# Antibody substitutions at a helical site on an SCP2 domain-containing protein

A tryptophan, set in a helix among leucines and basic residues, is the most distinctive feature of this site on an SCP2 domain-containing protein from Actinomycetes. The binder is an antibody Fv. All structures and effects on binding are computed with a model, not measured.

Target sequence: MVATVDQCRAAVLRLAERIATDKRAAGFDRTISAAVTDLGVVFHGRLRDGVLQEISTHPATDAVPAAQVRLELRGDDLLALASGRLSFVESWLTGRIRIQASLGDLLQLRKLL

Starting Fv: VH: QVQLVQSGAEVKKPGSSVKVSCKASGGSIIGLIINWVRQAPGQGLEWMGGILISEGATNYAQKFQGRVTITADKSTSTAYMELSSLRSEDTAVYYCAREDLFAPGGSDAFDVWGQGTTVTVSS VL: QSVLTQPPSASGTPGQRVTISCSGSSSNIGRQGVNWYQQLPGTAPKLLIYDNNKRASGVPDRFSGSKSGTSASLAISGLQSEDEADYYCAAFDTSLNGSVFGGGIKLTVL

Predicted structure:
């Protein structure tokens, strides 16, 4: 079954709620994007103190706002991450997701996800 | 068991650059971060920056931004730290230290240290 | 000045318990794990304690760590002459987005 944009948006919000319960998210303030490669859309937002704000959705063909942390993954993998069927670390190690960020941001993000 | 072996001592003139190497052996390159920490004579430890060897992602202390460049050669598991525009205040022992990106519980400890490289800046 | 604050020195006698302090802020010790390093004279630092209170491999259980709020402590019980060294606390700092160290504390065993 192919993931939809609406399902992926709901998955982003579910992941954001999980991060909000982690006190290590305090002080982390970064713009984040998730390019959903098979759907041709990019979600963009600001993760600040565990809250994902200013969420917008863009066609991948459009000019997308810059992000300090940029993820690339398939829609089904985004759903699996949100449901807990797929771990962030394992997805990164196996190349299921790609992440572009500074090392310091990577260190903070892997603690939250 | 993991070991970090650093290049030998350097004597440099002010205004020049130095490049110190740190070769990791006996462990996996997966998740391998090499941090650089310096210690001036009689002083404490000062973090300079680090690199995730497999991906090349870097992080720099603001004090050294613009003067330090950290690079890696993942085929040899070697990290390099280059410090430019040397001043007498840069005289120090430079250590590399391992951090594991995938350490259980998200630990950010530096669990293995190189032997240190003495850099002396004098005219 | 160091981001994390440690007294410059401490002393104890063999067999005693000594506590070494480290003070930080909400951007480091308050939210991040504290690590402790021992540096014997003329040697590289060595990890003693990570993630506030976990001992590194081979570290005797007379070394212990704790954290309360934005402060951390390293305790050494049954003090021995070989414990004479410099001790550094360290943590990740989220506002600086990198690692920070205390200024170090010289422990003398009398």
């Amino acid at each position: 079954m192919v993931a939809t944009v609406d399902q992926c948006r709901a998955a982003v919000l579910r992941l954001a709620e999980r991060i909000a319960t982690d006190k290590r998210a305090a002080g982390f303030d970064r713009t984040i994007s998730a390019a959903v490669t098979d759907l041709g859309v990019v979600f963009h937002g600001r993760l600040r103190d565990g809250v994902l704000q200013e969420i917008s959705t863009h066609p991948a063909t459009d000019a997308v706002p810059a992000a300090q942390v940029r993820l690339e993954l398939r829609g089904d993998d985004l759903l699996a991450l949100a449901s807990g069927r797929l771990s962030f670390v394992e997805s990164w190690l196996t190349g299921r997701i790609r992440i572009q960020a500074s090392l310091g941001d990577l260190l903070q993000l892997r603690k939250l996800l | 068991q993991v070991q970090l072996v650093q290049s030998g001592a350097e004597v440099k003139k002010p205004g020049s650059s130095v490049k110190v190497s740190c070769k990791a052996s006996g462990g996996s390159i997966i998740g391998l971060i090499i941090n650089w920490v310096r210690q001036a004579p009689g002083q404490g430890l000062e973090w300079m920056g680090g690199i995730l060897i497999s991906e090349g992602a870097t992080n720099y202390a603001q004090k050294f931004q613009g003067r330090v460049t950290i690079t890696a050669d993942k085929s040899t598991s070697t990290a390099y730290m280059e410090l430019s525009s040397l001043r007498s205040e840069d005289t120090a022992v430079y250590y590399c230290a391992r951090e594991d990106l995938f350490a259980p519980g998200g630990s950010d400890a530096f669990d293995v240290w190189g032997q240190g490289t003495t850099v002396t800046v004098s005219s | 000045q160091s981001v994390l604050t440690q007294p410059p020195s401490a002393s104890g006698t063999p067999g005693q318990r000594v506590t070494i302090s480290c003070s930080g802020s909400s951007s480091n010790i308050g939210r991040q794990g504290v690590n402790w390093y021992q540096q014997l004279p003329g040697t590289a630092p060595k990890l003693l304690i990570y993630d506030n209170n976990k001992r590194a491999s081979g570290v005797p259980d007379r070394f212990s760590g704790s954290k309360s709020g934005t402060s951390a402590s390293l305790a050494i019980s049954g003090l021995q002459s070989e414990d004479e060294a410099d001790y550094y606390c360290a943590a990740f700092d989220t506002s600086l987005n990198g690692s920070v160290f205390g200024g170090g504390i010289k422990l003398t065993v009398l």

Heavy-chain and light-chain residues carry the prefixes H: and L:, and target residues have no prefix. Numbering is sequential along each chain and follows no antibody scheme. Each design is made from, and compared with, the template, meaning the best design so far.

In the starting complex, H:Ile33, H:Ala57 and H:Asn59 surround Leu103, which shares a backbone hydrogen bond with H:Thr58. CDR-H3 reaches Val89, Trp92, Leu93, Arg110 and Lys111. CDR-L1 meets Ala26 and Lys111, while CDR-L3 covers Gly104, Asp105 and Gln108.

## 1. H:Gly50 and H:Asn59

Changing H:glycine 50 to tryptophan and H:asparagine 59 to leucine makes predicted affinity much lower. In the template, both CDR-H2 residues lie by Leu103, the glycine grazing it and the asparagine packing against it. The new design cannot be placed reliably, so its contacts are unknown. An indole may not fit where glycine sits, although either substitution could be responsible.

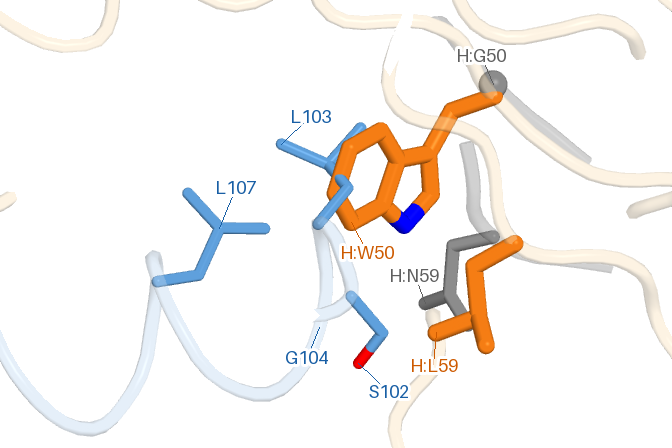
H:Glycine 50 to tryptophan and H:asparagine 59 to leucine are overlaid on the template's pose, with old side chains gray, new ones orange, and target Ser102, Leu103, Gly104 and Leu107 blue. Each close-up shows one of several predicted models, with close polar atoms joined by dashes; the text follows the consensus of the predictions, so the two can differ.

## 2. H:Ile30

With H:isoleucine 30 changed to threonine, predicted affinity is about the same. This CDR-H1 position goes from brushing Leu93 to packing against it. The closer contact may be offset by threonine's smaller nonpolar surface, and the template keeps isoleucine.

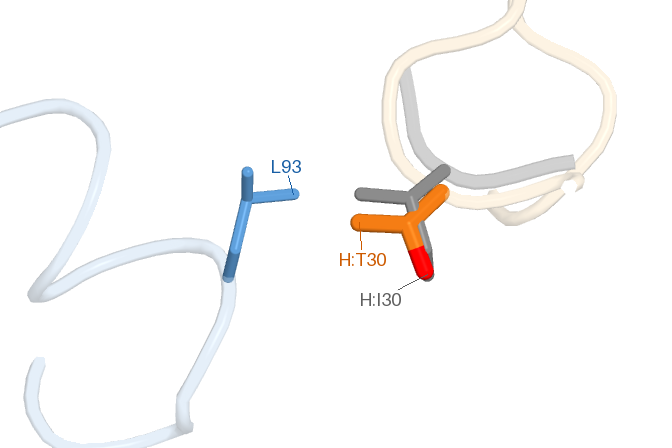
H:Isoleucine 30 to threonine is shown beside Leu93.

## 3. L:Arg31 and L:Gln32

This design changes L:arginine 31 to asparagine and L:glutamine 32 to methionine, and its predicted affinity is higher. In CDR-L1, the arginine's contact with Ala26 gives way to asparagine against Arg24. Methionine trades the glutamine's hydrogen bond to Lys111 for packing against both Arg24 and Lys111, and L:Phe92 gains Leu107.

Removing a positive charge near basic residues plausibly helps, as may laying a flexible nonpolar chain along their aliphatic stems. The two effects are not separated, and both substitutions enter the template.

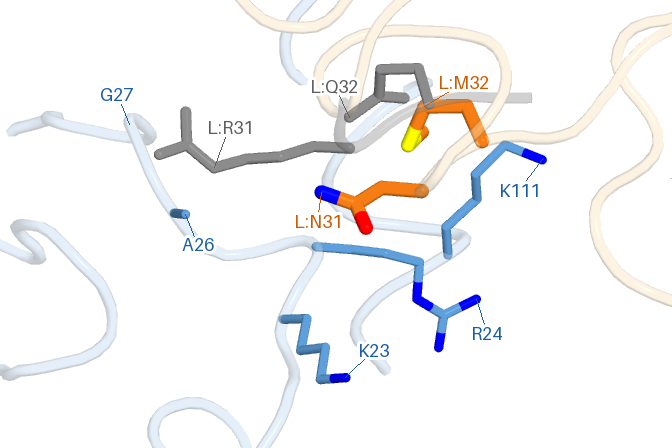
L:Arginine 31 to asparagine and L:glutamine 32 to methionine appear with Arg24, Ala26 and Lys111.

## 4. H:Glu99

Changing H:glutamate 99 to glutamine in CDR-H3 gives higher predicted affinity. The glutamate forms a salt bridge with Arg110, whereas glutamine only skims Arg110 and Leu107. Nearby, H:Leu101 gains Leu107, H:Phe102 gains Val89, and the H:Gly106 backbone bonds to Arg110. A charge beside Leu107 may cost more to desolvate than its salt bridge repays. The glutamine is carried forward.

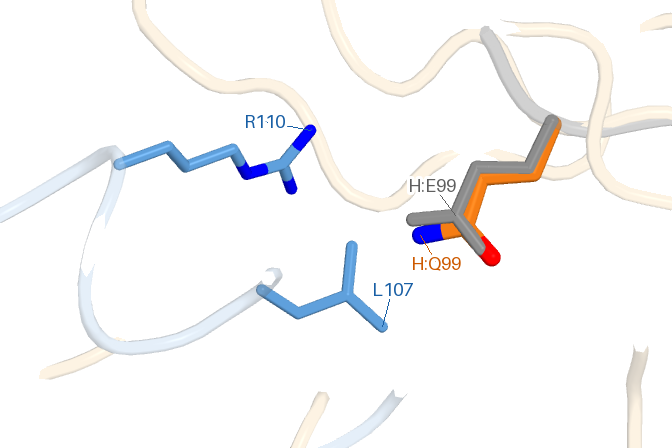
H:Glutamate 99 to glutamine is shown with Leu107 and Arg110.

## 5. H:Leu101

The substitution of H:leucine 101 to phenylalanine leaves predicted affinity essentially unchanged. The new residue keeps the contacts with Trp92 and Leu107 and the backbone hydrogen bond to Arg110, and adds packing against Leu106 and Arg110. However, H:Asp100 loses its backbone bond to Arg110. The patch appears to accept either hydrophobic side chain, and leucine stays.

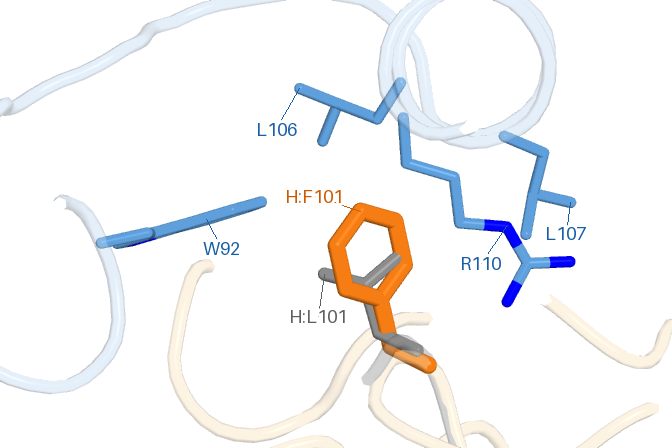
H:Leucine 101 to phenylalanine is drawn among Trp92, Leu106, Leu107 and Arg110.

## 6. H:Leu52 and H:Gly106

Pairing H:leucine 52 to isoleucine with H:glycine 106 to leucine yields a predicted affinity similar to the template's. In CDR-H2, isoleucine packs against Trp92 and Leu103, where leucine makes only marginal contact with Leu103 and Leu106. H:Leu106 loses the glycine's backbone bonds to Arg110 and Lys111 and finds no lasting partner. Gains and losses may cancel, and neither substitution is kept.

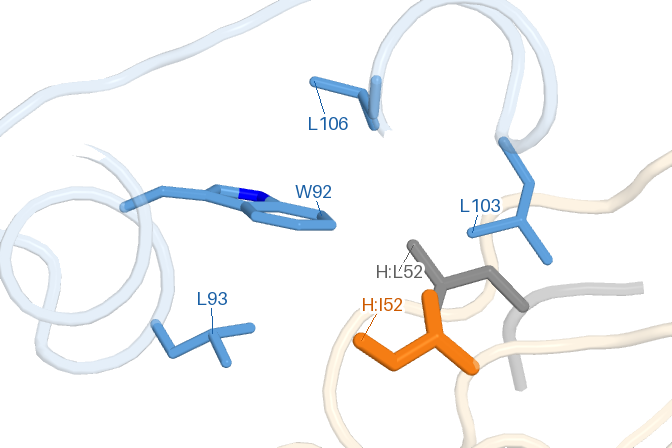
H:Leucine 52 to isoleucine is shown with Trp92, Leu93, Leu103 and Leu106.

## 7. H:Leu52 and H:Asn59

When H:leucine 52 to isoleucine accompanies H:asparagine 59 to glycine, predicted affinity hardly moves. Isoleucine again meets Trp92 and Leu103. Glycine gives up the asparagine's packing against Leu103 and Gly104, and H:Ala57 also loses Leu103. Contact around that leucine seems merely redistributed, and the template stands.

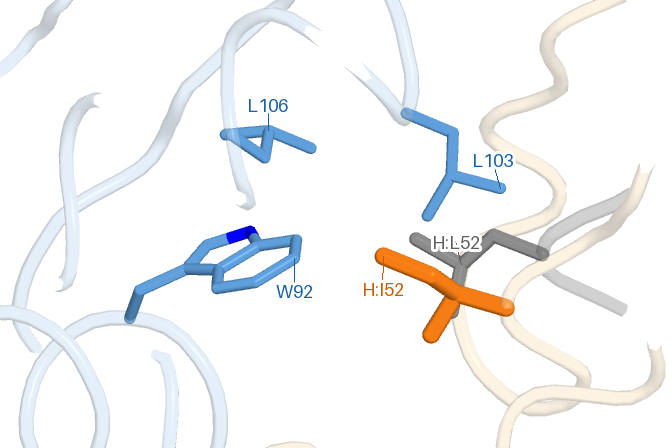
H:Leucine 52 to isoleucine appears near Trp92, Leu103 and Leu106.

## 8. H:Gln99 and H:Asp108

With H:glutamine 99 changed to phenylalanine and H:aspartate 108 to tyrosine, predicted affinity is far lower. Phenylalanine, like glutamine, scarcely reaches Leu107 and Arg110. Tyrosine lies against Leu107, Arg110 and Lys111 and bonds to the Leu107 backbone, but the aspartate's salt bridges to Arg110 and Lys111 disappear, as do CDR-H3 backbone bonds to Arg110. Added packing probably cannot replace this polar network, though the phenylalanine may also strain the loop.

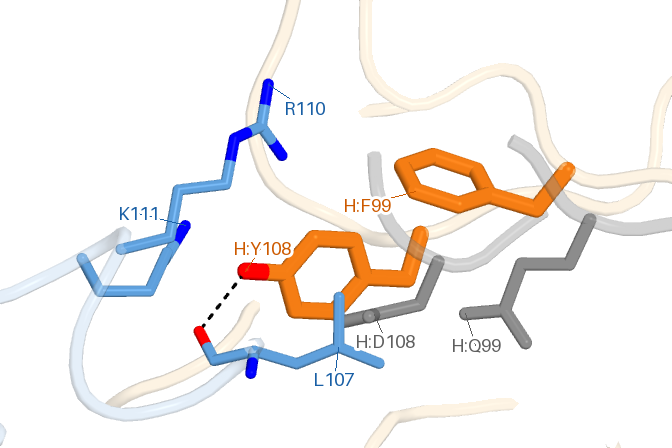
H:Aspartate 108 to tyrosine and H:glutamine 99 to phenylalanine are shown with Leu107, Arg110 and Lys111.

## 9. H:Glu55 and H:Ala109

Changing H:glutamate 55 to serine and H:alanine 109 to tyrosine results in higher predicted affinity. Neither position, in CDR-H2 and CDR-H3 respectively, touches the target consistently before or after, so direct contacts do not explain the gain.

Elsewhere, H:Gln99 settles against Leu107 and H:Leu101 against Arg110, while H:Phe102 loses Val89. Backbone bonding to Arg110 moves from H:Asp100 and H:Gly106 to H:Ala103. This suggests an indirect effect on the shape of CDR-H3. Both substitutions join the template.

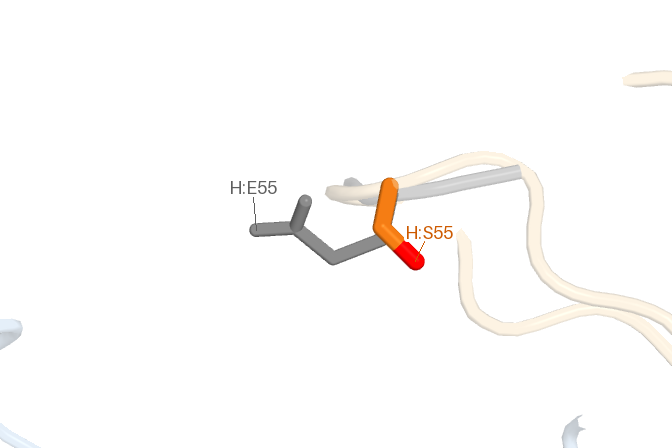
H:Glutamate 55 to serine is shown with no target residue close enough to draw.

## 10. H:Leu52

On its own, H:leucine 52 to isoleucine lowers predicted affinity. Isoleucine packs more closely against Leu103, but H:Ala57 loses that residue and H:Leu101 loses Leu107. The Trp92 contact of designs 6 and 7, which have a different template and partner substitutions, does not appear. The β-branched side chain may disturb its neighbours, here without compensation.

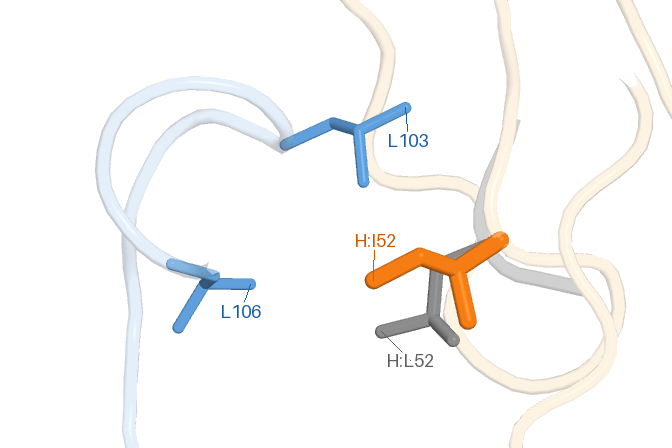
H:Leucine 52 to isoleucine is drawn beside Leu103 and Leu106.

## 11. H:Ser55 and H:Gln99

The design combining H:serine 55 to leucine with H:glutamine 99 to methionine has lower predicted affinity. Unlike serine, leucine reaches Trp92 and Leu93, and methionine preserves the contact with Leu107. Meanwhile, H:Ile30 loses Leu93, H:Leu101 loses Leu107 and H:Phe102 loses Trp92. The new leucine may compete for surface that is already covered, but its effect is not isolated.

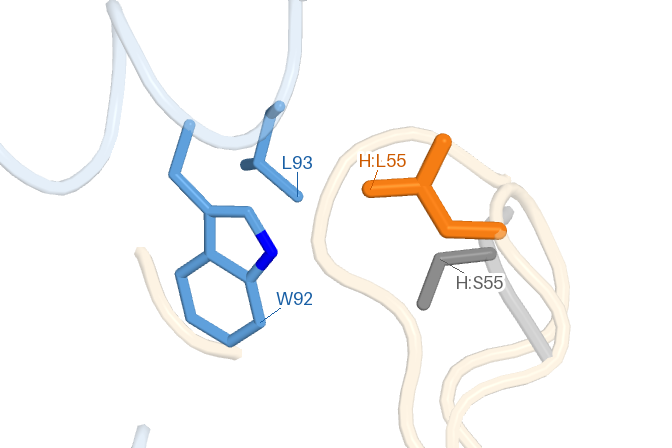
H:Serine 55 to leucine is shown with Trp92 and Leu93, with the template overlaid on the new pose.

## 12. H:Phe102

After H:phenylalanine 102 is changed to methionine, predicted affinity is lower. The ring rests against Trp92 and Leu93, whereas methionine contacts Glu90 and Leu93. H:Leu52 gains packing, but H:Gln99 and H:Leu101 both lose Leu107. A rigid aromatic ring probably suits the tryptophan better and helps keep CDR-H3 seated.

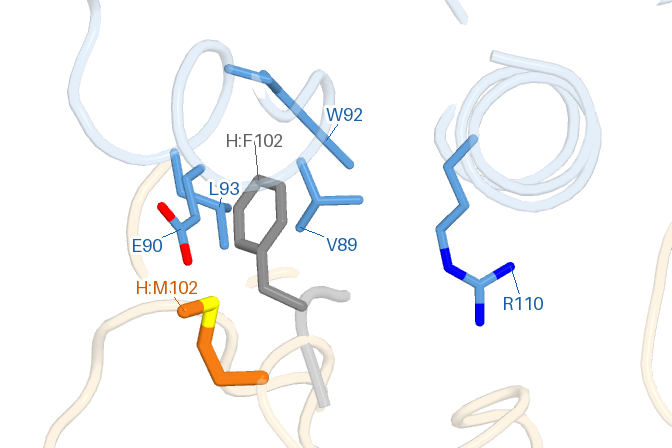
H:Phenylalanine 102 to methionine appears with Val89, Glu90, Trp92, Leu93 and Arg110.

## 13. L:Thr94

Changing L:threonine 94 to serine makes no appreciable difference to predicted affinity. This CDR-L3 position exchanges packing against Gln108 for a backbone hydrogen bond to it, while L:Met32 loses its backbone bond to Lys111. The threonine's methyl group seems dispensable, but the template retains it.

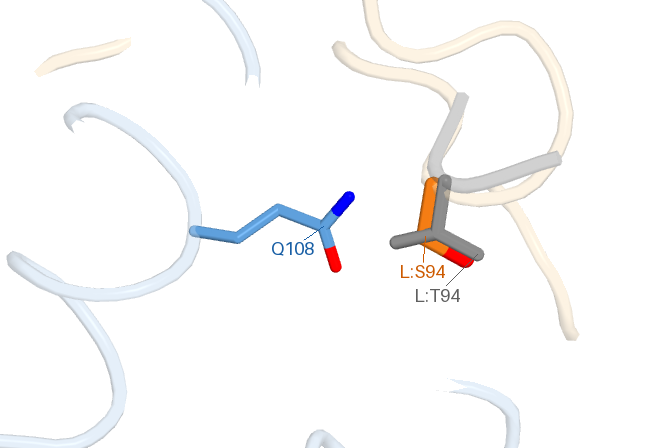
L:Threonine 94 to serine is shown beside Gln108.

## 14. H:Leu101 and L:Met32

Together, H:leucine 101 to aspartate and L:methionine 32 to aspartate give sharply lower predicted affinity. H:Asp101 forms a salt bridge with Arg110, and L:Asp32 forms one with Lys111. In exchange, the leucine's packing against Trp92, Leu107 and Arg110 is lost, along with the methionine's against Arg24 and Lys111. Charge pairing apparently fails to repay the lost nonpolar contact and the cost of desolvation, though each substitution's share is unknown.

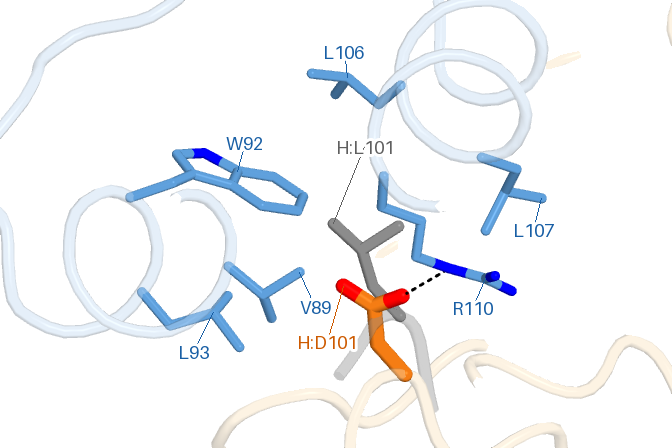
H:Leucine 101 to aspartate is drawn with Val89, Trp92, Leu93, Leu106, Leu107 and Arg110.

## 15. H:Ser107 and L:Met32

This design changes H:serine 107 to glutamine and returns L:methionine 32 to glutamine, and predicted affinity is lower. H:Gln107 makes a backbone bond to Arg110, which serine only grazes. L:Gln32 hydrogen-bonds to Lys111 but lacks the methionine's packing against Arg24 and Lys111, and H:Leu101 loses Leu107. As in design 3, the result suggests that methionine is useful here, without isolating it.

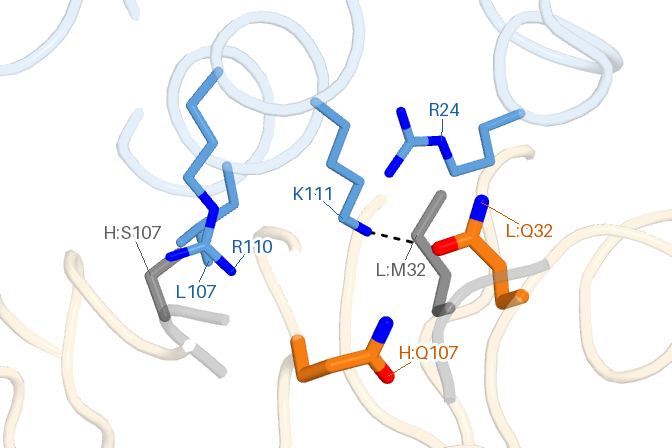
L:Methionine 32 to glutamine and H:serine 107 to glutamine appear with Arg24, Leu107, Arg110 and Lys111.

## 16. H:Leu52 and H:Phe102

Changing H:leucine 52 to aspartate and H:phenylalanine 102 to histidine lowers predicted affinity. The aspartate brings a charge near Trp92 and Leu103 while making little contact. Histidine hydrogen-bonds to Glu90 instead of covering Trp92 and Leu93. As in design 12, H:Gln99 and H:Leu101 lose Leu107, which fits a role for phenylalanine in seating the loop, although the aspartate may contribute.

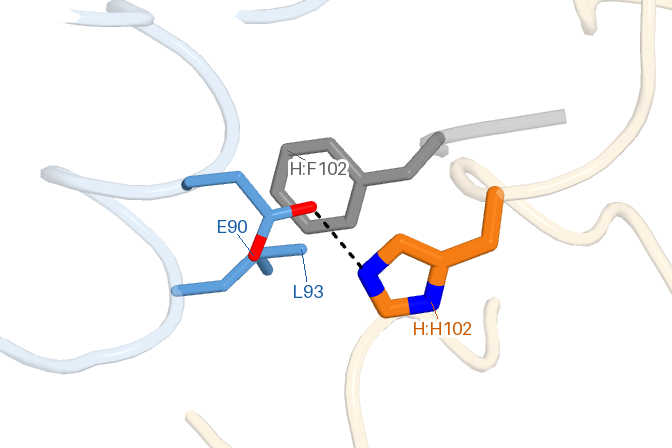
H:Phenylalanine 102 to histidine is shown with Glu90 and Leu93, with the template overlaid on the new pose.

## 17. H:Gln99 and L:Met32

With H:glutamine 99 changed to isoleucine and L:methionine 32 to tryptophan, predicted affinity is lower than the template's. Isoleucine loses the glutamine's contact with Leu107. Tryptophan still covers Arg24 and Lys111 and adds Gln108, but H:Leu101 loses Leu107 and H:Phe102 loses Trp92. Either branching at the base of CDR-H3 or the indole's bulk could shift the loop.

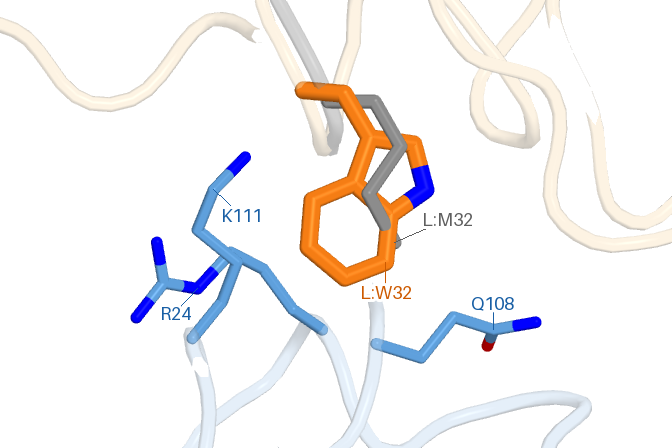
L:Methionine 32 to tryptophan is drawn with Arg24, Gln108 and Lys111.

## The resulting Fv

Design 9 is the best overall, with a confidently modelled interface and much higher predicted affinity than the starting Fv. It carries L:Asn31 and L:Met32 from design 3, H:Gln99 from design 4, and its own H:Ser55 and H:Tyr109.

Final Fv: VH: QVQLVQSGAEVKKPGSSVKVSCKASGGSIIGLIINWVRQAPGQGLEWMGGILISSGATNYAQKFQGRVTITADKSTSTAYMELSSLRSEDTAVYYCARQDLFAPGGSDYFDVWGQGTTVTVSS VL: QSVLTQPPSASGTPGQRVTISCSGSSSNIGNMGVNWYQQLPGTAPKLLIYDNNKRASGVPDRFSGSKSGTSASLAISGLQSEDEADYYCAAFDTSLNGSVFGGGIKLTVL

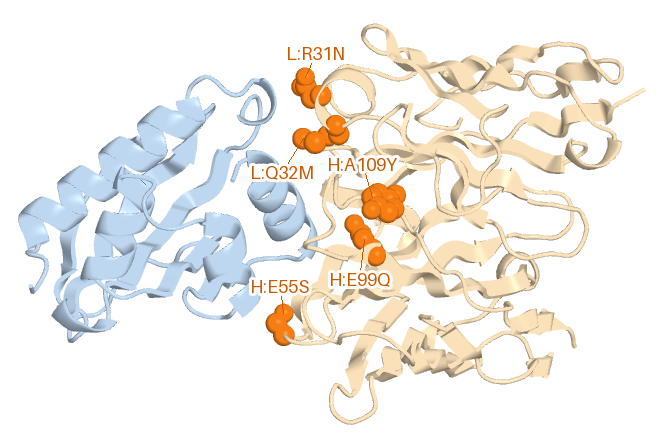
The whole final complex is shown with the target pale blue, the binder pale orange, and side chains that differ from the start as orange spheres.

## What the target wants from a binder

The predictions favor hydrophobic cover for Trp92, Leu93 and Leu107, supplied by leucine or phenylalanine at H:101 and phenylalanine at H:102. Beside Leu107, H:99 does better with neutral glutamine than with glutamate. Leu103 is enclosed by H:Ile33, H:Ala57 and H:Asn59 and bonded to the H:Thr58 backbone. L:Phe92 and L:Asn97 engage the stretch from Gly104 to Gln108, with threonine or serine acceptable at L:94.

For the basic residues, the favored arrangement is mixed: CDR-H3 backbone hydrogen bonds to Arg110, an aspartate at H:108 paired with Lys111, and a flexible methionine at L:32 against Arg24 and Lys111, next to an uncharged L:31.

Single substitutions argue against methionine at H:102 and, in the final template, isoleucine at H:52. Paired substitutions caution, less specifically, against aspartates at H:101 and L:32, aromatics at H:99 and H:108, polar residues at H:52 and H:102, and bulky nonpolar ones at H:50 and H:59. New salt bridges or extra packing are not predicted to help when they displace CDR-H3 from Trp92 and Leu107.